Side-chain substitutions in a nanobody directed at the UPF0122 protein BM613_09180

The starting design was a 113-residue nanobody modelled against a largely helical surface of the Sulfoacidibacillus UPF0122 protein BM613_09180. All structures and effects on binding were computed, so they are plausible estimates rather than measurements.

Target sequence: MNAPWNTLETHLLFDYYGALLTERQQKVLAMRLFDDLSLTEVAQELEITRQAVHDLFHRTVEQLKDYEQKLGLIAADRRRKKILDELIERLRKEFSVTEEILEALRDVMQG

Starting nanobody: QVQLQESGGGLVQAGGSLRLSCAASGNILRFRAMGWYRQAPGKEREFVAAIAYGGNTLYADSVKGRFTISRDNAKNTVYLQMNSLKPEDTAVYYCASIKYGYWGQGTQVTVSS

Predicted structure:
């Protein structure tokens, strides 16, 4: 488990929707999530207050959550993966499809 | 392996309309969420609109009520209907996959006053 601001959920949101953010928002998220910088370190880098970093990060994460509520891309991918996993197991169990073919199918469907 | 091609740009008077198209080909699984971005000279590229495969949409505040994004899944094509155009809408418009980072070459839109 990463620090409270650096969660799997926040990483997924940024991965899916980061391109919709401004460059300033992307920079703050990347420094916090990928570089694991503290509020103080980010504030120093951006030459703004620690409170401004906190507010920007929080509002940006909320904006990303709103994007998922409206577009639903993470949820849709989870549903597709679940269905694919179930289909793979049925093919393996009921039709003796080789692991080579099943892996190729998974690669095509998941990208 | 996704290829994106924009069309429909041009010169139009303020208040006018244009319709942009983005045809996608290749690995269409990477095409399920698509969007439009724009970049004016000397400015950052900015988000304009996005559409999910199922039809859910998202718009930048600066274009809400004036622009409409839509898609034809049978043709693998995304559209941007731009109405009530303003000179500040002048930019190169790019079609892109959401998440996967595939971008088209861009199409110029110029709105004269």
């Amino acid at each position: 488990m990463n620090a409270p601001w650096n969660t799997l959920e926040t990483h997924l949101l940024f991965d899916y929707y980061g391109a919709l953010l401004t460059e300033r928002q992307q920079k703050v998220l990347a420094m916090r999530l990928f570089d694991d910088l503290s509020l103080t370190e980010v504030a120093q880098e951006l030459e703004i207050t620690r409170q401004a970093v906190h507010d920007l990060f929080h509002r940006t994460v909320e904006q990303l959550k709103d994007y998922e509520q409206k577009l639903g891309l993470i949820a849709a991918d989870r549903r597709r993966k679940k269905i694919l996993d179930e289909l793979i197991e049925r093919l393996r169990k009921e039709f003796s499809v080789t692991e080579e073919i099943l892996e190729a199918l998974r690669d095509v469907m998941q990208g | 392996q996704v290829q994106l091609q924009e069309s429909g740009g041009g010169l139009v008077q303020a208040g006018g309309s244009l319709r942009l198209s983005c045809a996608a080909s290749g690995n269409i699984l990477r095409f399920r969420a698509m969007g439009w971005y724009r970049q004016a000279p000397g400015k950052e590229r900015e988000f304009v609109a996005a559409i999910a495969y199922g039809g859910n949409t998202l718009y930048a505040d600066s274009v809400k009520g004036r622009f409409t994004i839509s898609r034809d899944n049978a043709k693998n094509t995304v559209y941007l209907q731009m109405n009530s155009l303003k000179p500040e809408d002048t930019a190169v418009y790019y079609c892109a996959s959401i998440k996967y980072g595939y971008w088209g070459q861009g199409t110029q839109v110029t709105v004269s006053s």

Numbering is sequential along each chain, with no antibody scheme. The nanobody's Phe47, Leu58 and Ile98 covered a hydrophobic patch formed by target Leu20, Tyr67, Leu71 and Leu73. Its Arg32 and Lys99 made salt bridges to target Asp77 and Asp15, respectively. Each design altered the baseline, the best nanobody so far.

Substituting arginine 32 to phenylalanine, leucine 58 to isoleucine and tyrosine 100 to histidine had a roughly neutral predicted influence on binding. Phe32, in CDR1, gave up the salt bridge but shed a positive charge beside target Arg80, possibly an even trade. Ile58, in CDR2, added contact with target Lys70, while position 100 remained without a steady partner.

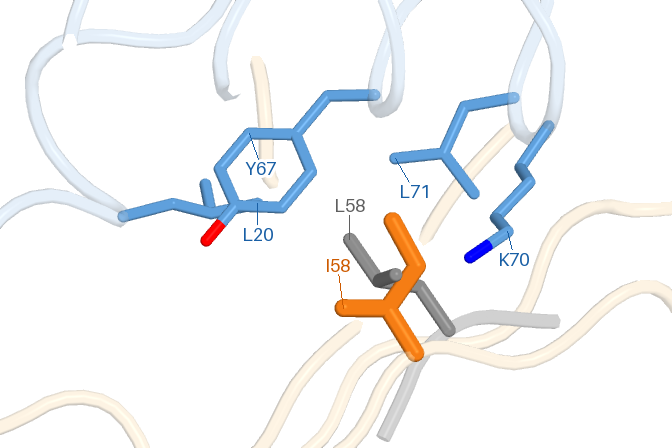
Leucine 58 to isoleucine beside target Tyr67, Lys70 and Leu71, with old side chains gray, new ones orange and target residues blue. Each close-up shows one of several predicted models, with close polar atoms joined by dashes; the description keeps to bonds found in a majority of the models.

According to the model, arginine 32 to lysine, threonine 57 to asparagine and leucine 58 to glycine greatly decreased binding. No reliable pose emerged. Glycine removed the side chain that had met target Tyr67 and Leu71 and may have loosened the strand, although its effect was not isolated.

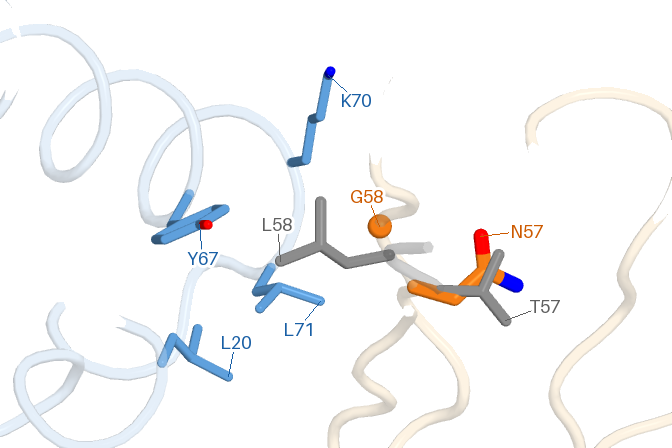
Leucine 58 to glycine and threonine 57 to asparagine near target Tyr67, Lys70 and Leu71.

The design with tyrosine 53 to serine and leucine 58 to alanine was predicted to perform on par with the baseline. Position 53 had no steady contact either way. Ala58 still reached target Tyr67 and Leu71 and added Lys70, suggesting that a methyl group sufficed there.

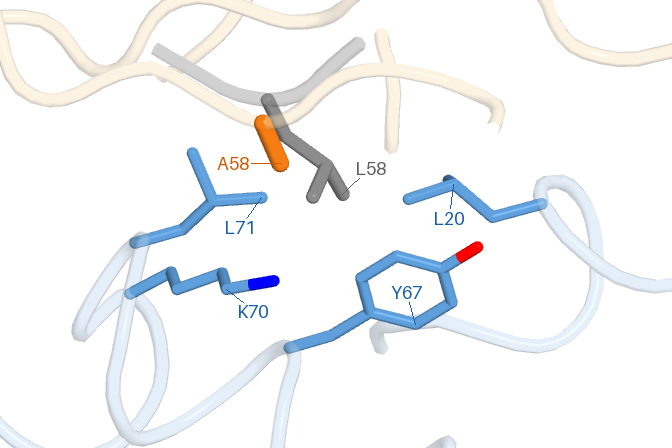
Leucine 58 to alanine beside target Tyr67, Lys70 and Leu71.

Threonine 57 to tyrosine with leucine 58 to glutamine strongly disfavored binding in the prediction, leaving no dependable pose. Glutamine may have been too polar for target Tyr67 and Leu71. However, both unsettled designs had also replaced the nanobody's Thr57, which only grazed the target.

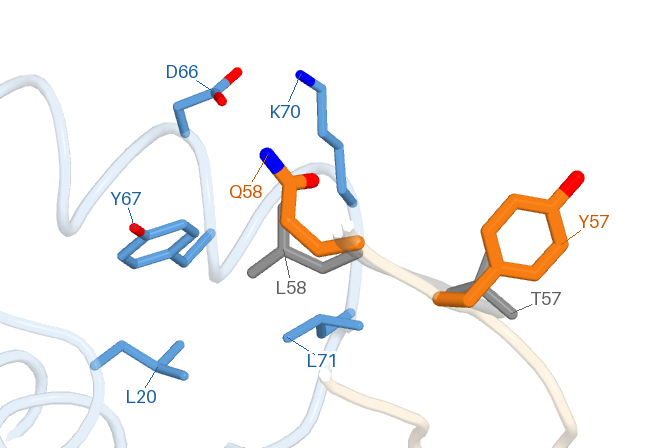
Leucine 58 to glutamine and threonine 57 to tyrosine near target Tyr67, Lys70 and Leu71.

In the model, arginine 32 to serine with lysine 99 to asparagine decreased binding. The short, neutral side chains lost the salt bridges to target Asp77 and Asp15, although Asn99, in CDR3, still lay against target Tyr16. Since the first bridge had earlier been lost without net cost, the second was the likelier cause.

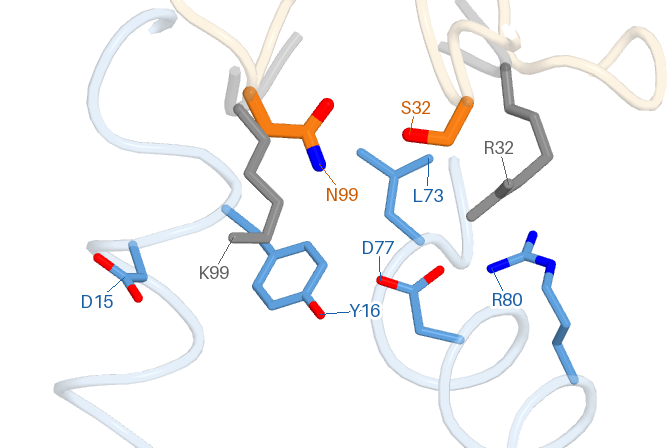
Lysine 99 to asparagine and arginine 32 to serine near target Asp15, Tyr16, Asp77 and Arg80.

The design with isoleucine 28 to threonine and leucine 58 to alanine outperformed the baseline in the prediction and replaced it. Ala58 again met target Tyr67, Lys70 and Leu71, and framework Phe47 again reached Tyr67. Position 28 had no steady partner before or after, so the contacts did not explain why this pairing surpassed the earlier alanine design.

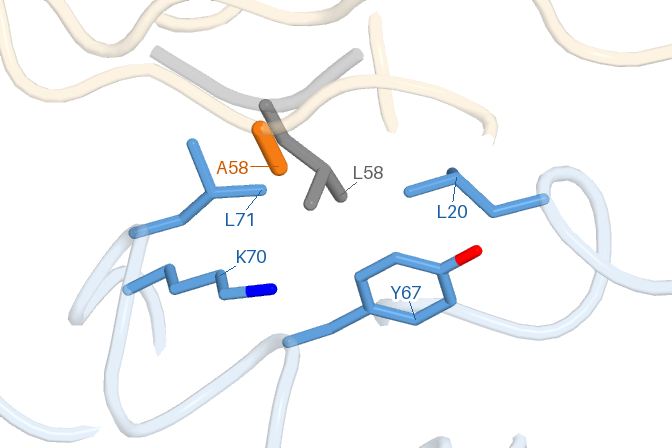
Leucine 58 to alanine among target Leu20, Tyr67, Lys70 and Leu71.

Arginine 30 to serine, alanine 52 to isoleucine and tyrosine 100 to arginine together disfavored predicted binding. Ser30 lost a hydrogen bond to the backbone of target Gly111, which position 100 still only brushed. Ile52 pressed against target Leu71 and Leu73, but the nanobody's Ile98 lost Leu73, perhaps displaced by the added bulk.

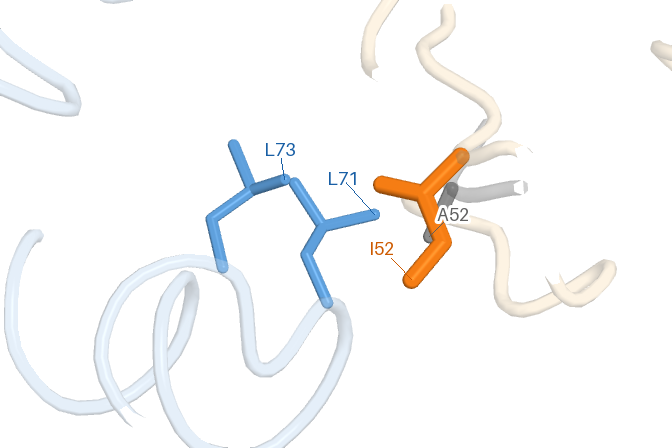
Alanine 52 to isoleucine beside target Leu71 and Leu73.

Modelled binding fell sharply with leucine 29 to glycine, alanine 50 to glycine and isoleucine 98 to leucine, and the pose became uncertain. The original side chains had contacted target Met109, Leu71 and the Leu20/Leu73 pair, respectively. Removing two and reshaping the third probably weakened hydrophobic packing.

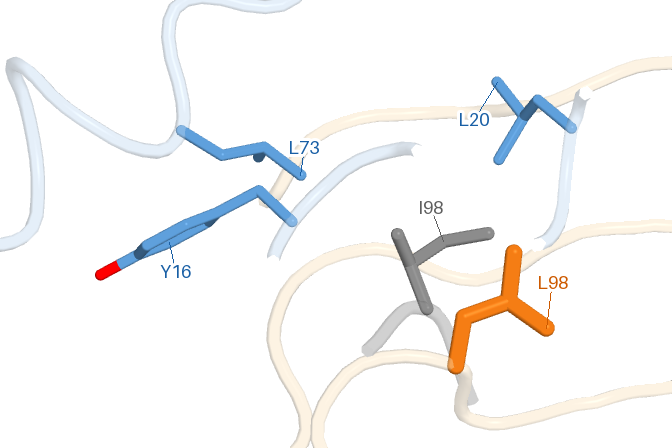
Isoleucine 98 to leucine, overlaid on the earlier pose, near target Tyr16, Leu20 and Leu73.

The design with leucine 29 to aspartate, arginine 30 to tyrosine and asparagine 56 to tyrosine was predicted to perform far below the baseline. It found no credible pose. Aspartate put a charge where leucine had met target Met109, and the tyrosines replaced the hydrogen-bond donor to target Gly111 and a small residue near Lys70. Any of these could have been responsible.

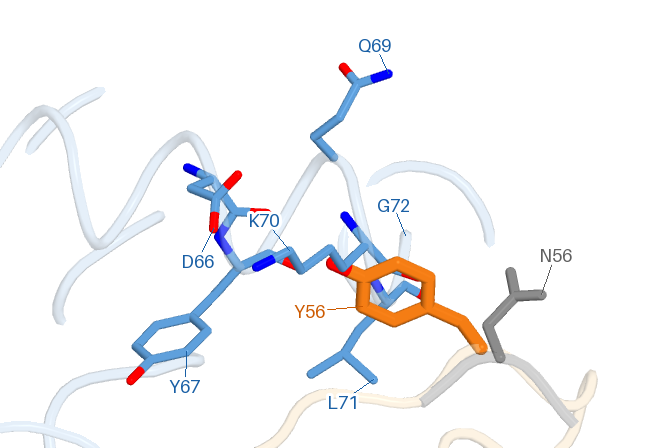
Asparagine 56 to tyrosine, overlaid on the earlier pose, near target Lys70, Leu71 and Gly72.

Alanine 50 to tryptophan with isoleucine 51 to phenylalanine strongly disfavored computed binding, with no trustworthy pose. Ala50 had rested directly on target Leu71, which Ile51 only skimmed, so there was probably little room for aromatic rings.

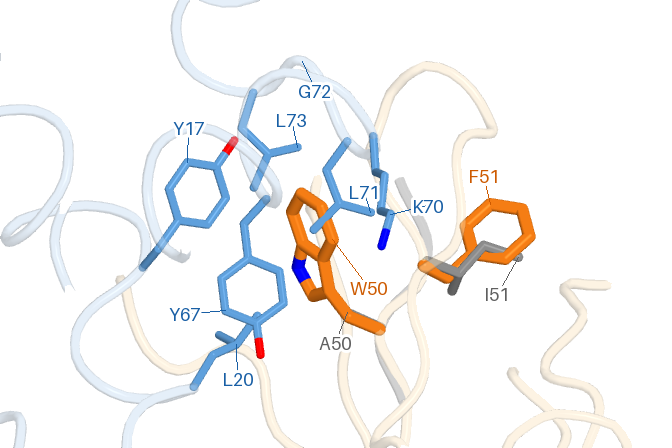
Alanine 50 to tryptophan and isoleucine 51 to phenylalanine, overlaid on the earlier pose, near target Leu20, Tyr67 and Leu71.

According to the model, leucine 29 to isoleucine with alanine 33 to glycine increased binding, giving a new baseline. Ile29 kept target Met109 and added Arg80, while Gly33 largely released target Leu73. The nanobody's Ile98 exchanged target Leu20 for Tyr17, and its Lys99 gained a backbone hydrogen bond with target Tyr16. Removing the methyl group may have let CDR3 settle differently.

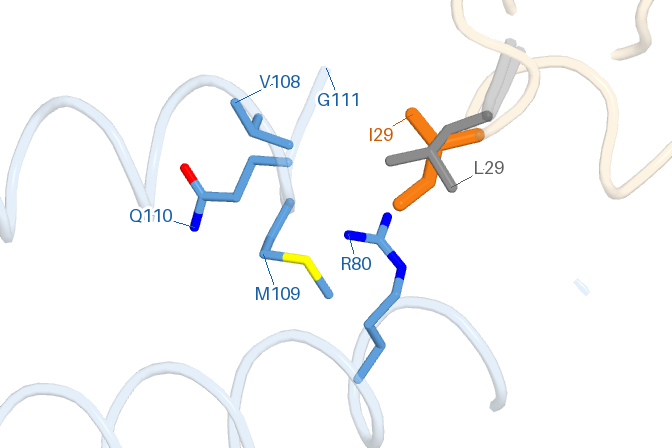
Leucine 29 to isoleucine near target Arg80, Val108 and Met109.

The design with isoleucine 29 to leucine, tyrosine 100 to asparagine and glycine 101 to proline was predicted to surpass the baseline and was carried forward. The pose shifted, and the nanobody's Phe31 took over target Arg80 and Met109 from position 29. Asn100 had no steady partner, but Pro101 met target Ala19 and may have stiffened CDR3. Ile98 regained target Leu20, while the backbone hydrogen bonds to target Gly111 and Tyr16 disappeared.

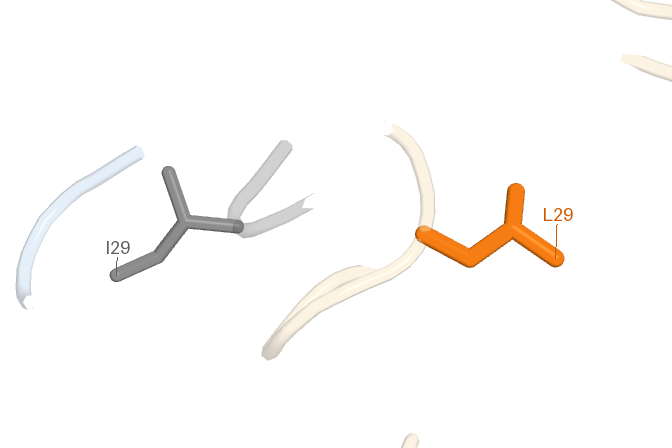
Isoleucine 29 to leucine, with the old binder overlaid on the new pose and no target residue close enough to draw.

Arginine 30 to lysine, alanine 52 to lysine and alanine 58 to tyrosine strongly disfavored predicted binding, and no convincing pose formed. Arg30 had by then been marginal, whereas both alanines had sat against target Leu71. A charge or a large ring plausibly fitted that close hydrophobic contact poorly.

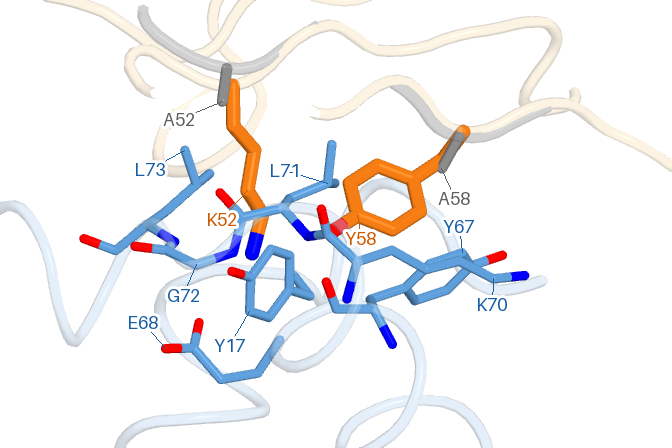
Alanine 52 to lysine and alanine 58 to tyrosine, overlaid on the earlier pose, near target Tyr67, Lys70 and Leu71.

In the model, isoleucine 51 to methionine with alanine 52 to leucine greatly decreased binding. Position 51 stayed peripheral, while Leu52 contacted target Leu73 instead of Leu71. Although the nanobody's Asn56 gained a hydrogen bond to Leu71's backbone, its Tyr37, Ile98 and Lys99 lost packing against target Ala19, Leu20 and Asp15. The extra bulk may have levered the surfaces apart.

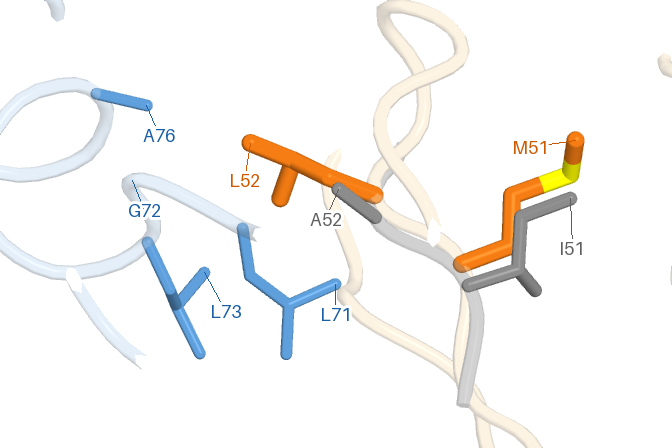
Alanine 52 to leucine and isoleucine 51 to methionine near target Leu71, Leu73 and Ala76.

The design with lysine 99 to glycine and proline 101 to glutamine fell far short of the baseline in the prediction. Gly99 lost the salt bridge to target Asp15 and most contact with Tyr16, while Gln101 left target Ala19. Both substitutions probably also made CDR3 more flexible.

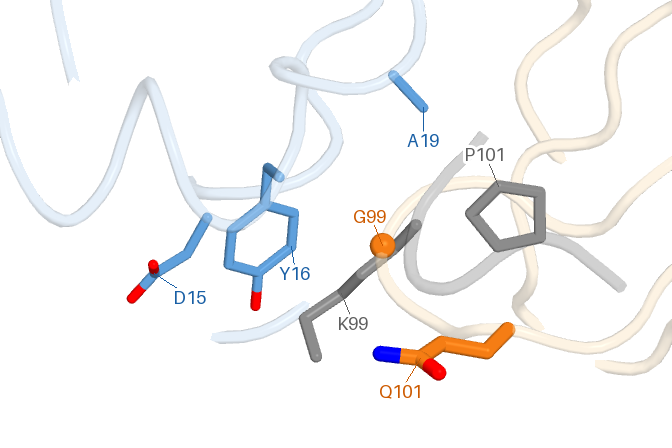
Lysine 99 to glycine and proline 101 to glutamine near target Asp15, Tyr16 and Ala19.

Asparagine 56 to leucine with lysine 99 to tyrosine strongly disfavored modelled binding and left the pose unresolved. Asn56 had only brushed target Lys70 and Leu71, so the likelier cause was tyrosine's inability to supply a positive charge for target Asp15.

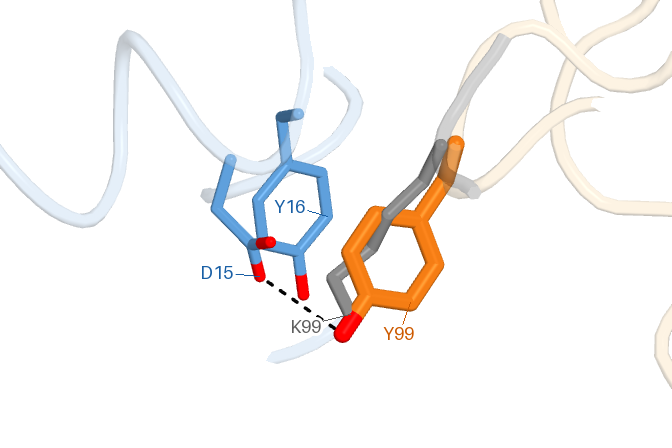
Lysine 99 to tyrosine near target Asp15 and Tyr16.

The best design was therefore the one that introduced Pro101. It also carried Thr28, Gly33, Ala58 and Asn100, had a confidently modelled interface, and was predicted to bind far better than the start.

Final nanobody: QVQLQESGGGLVQAGGSLRLSCAASGNTLRFRGMGWYRQAPGKEREFVAAIAYGGNTAYADSVKGRFTISRDNAKNTVYLQMNSLKPEDTAVYYCASIKNPYWGQGTQVTVSS

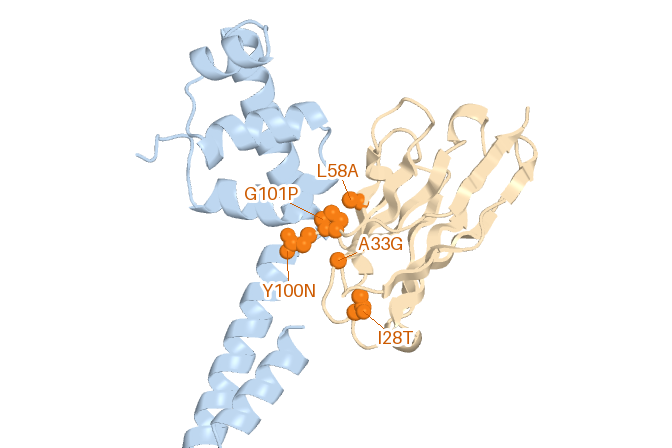
The final complex, with the target pale blue, the binder pale orange and side chains differing from the start as orange spheres.

Overall, the predictions favored close hydrophobic coverage with one complementary charge. Target Leu71 suited small alanines at nanobody positions 50, 52 and 58. Target Tyr17, Leu20, Tyr67 and Leu73 accommodated the larger Ile98 and Phe47, Ala19 was covered by Tyr37 and Pro101, and Arg80 and Met109 by Phe31. Target Asp15 and Tyr16 favored Lys99, with its positive tip and long aliphatic stem. Although no substitution was tested alone, the predictions argued against enlarging positions 50 or 52, placing glycine, glutamine or tyrosine at 58, or removing the charge at 99.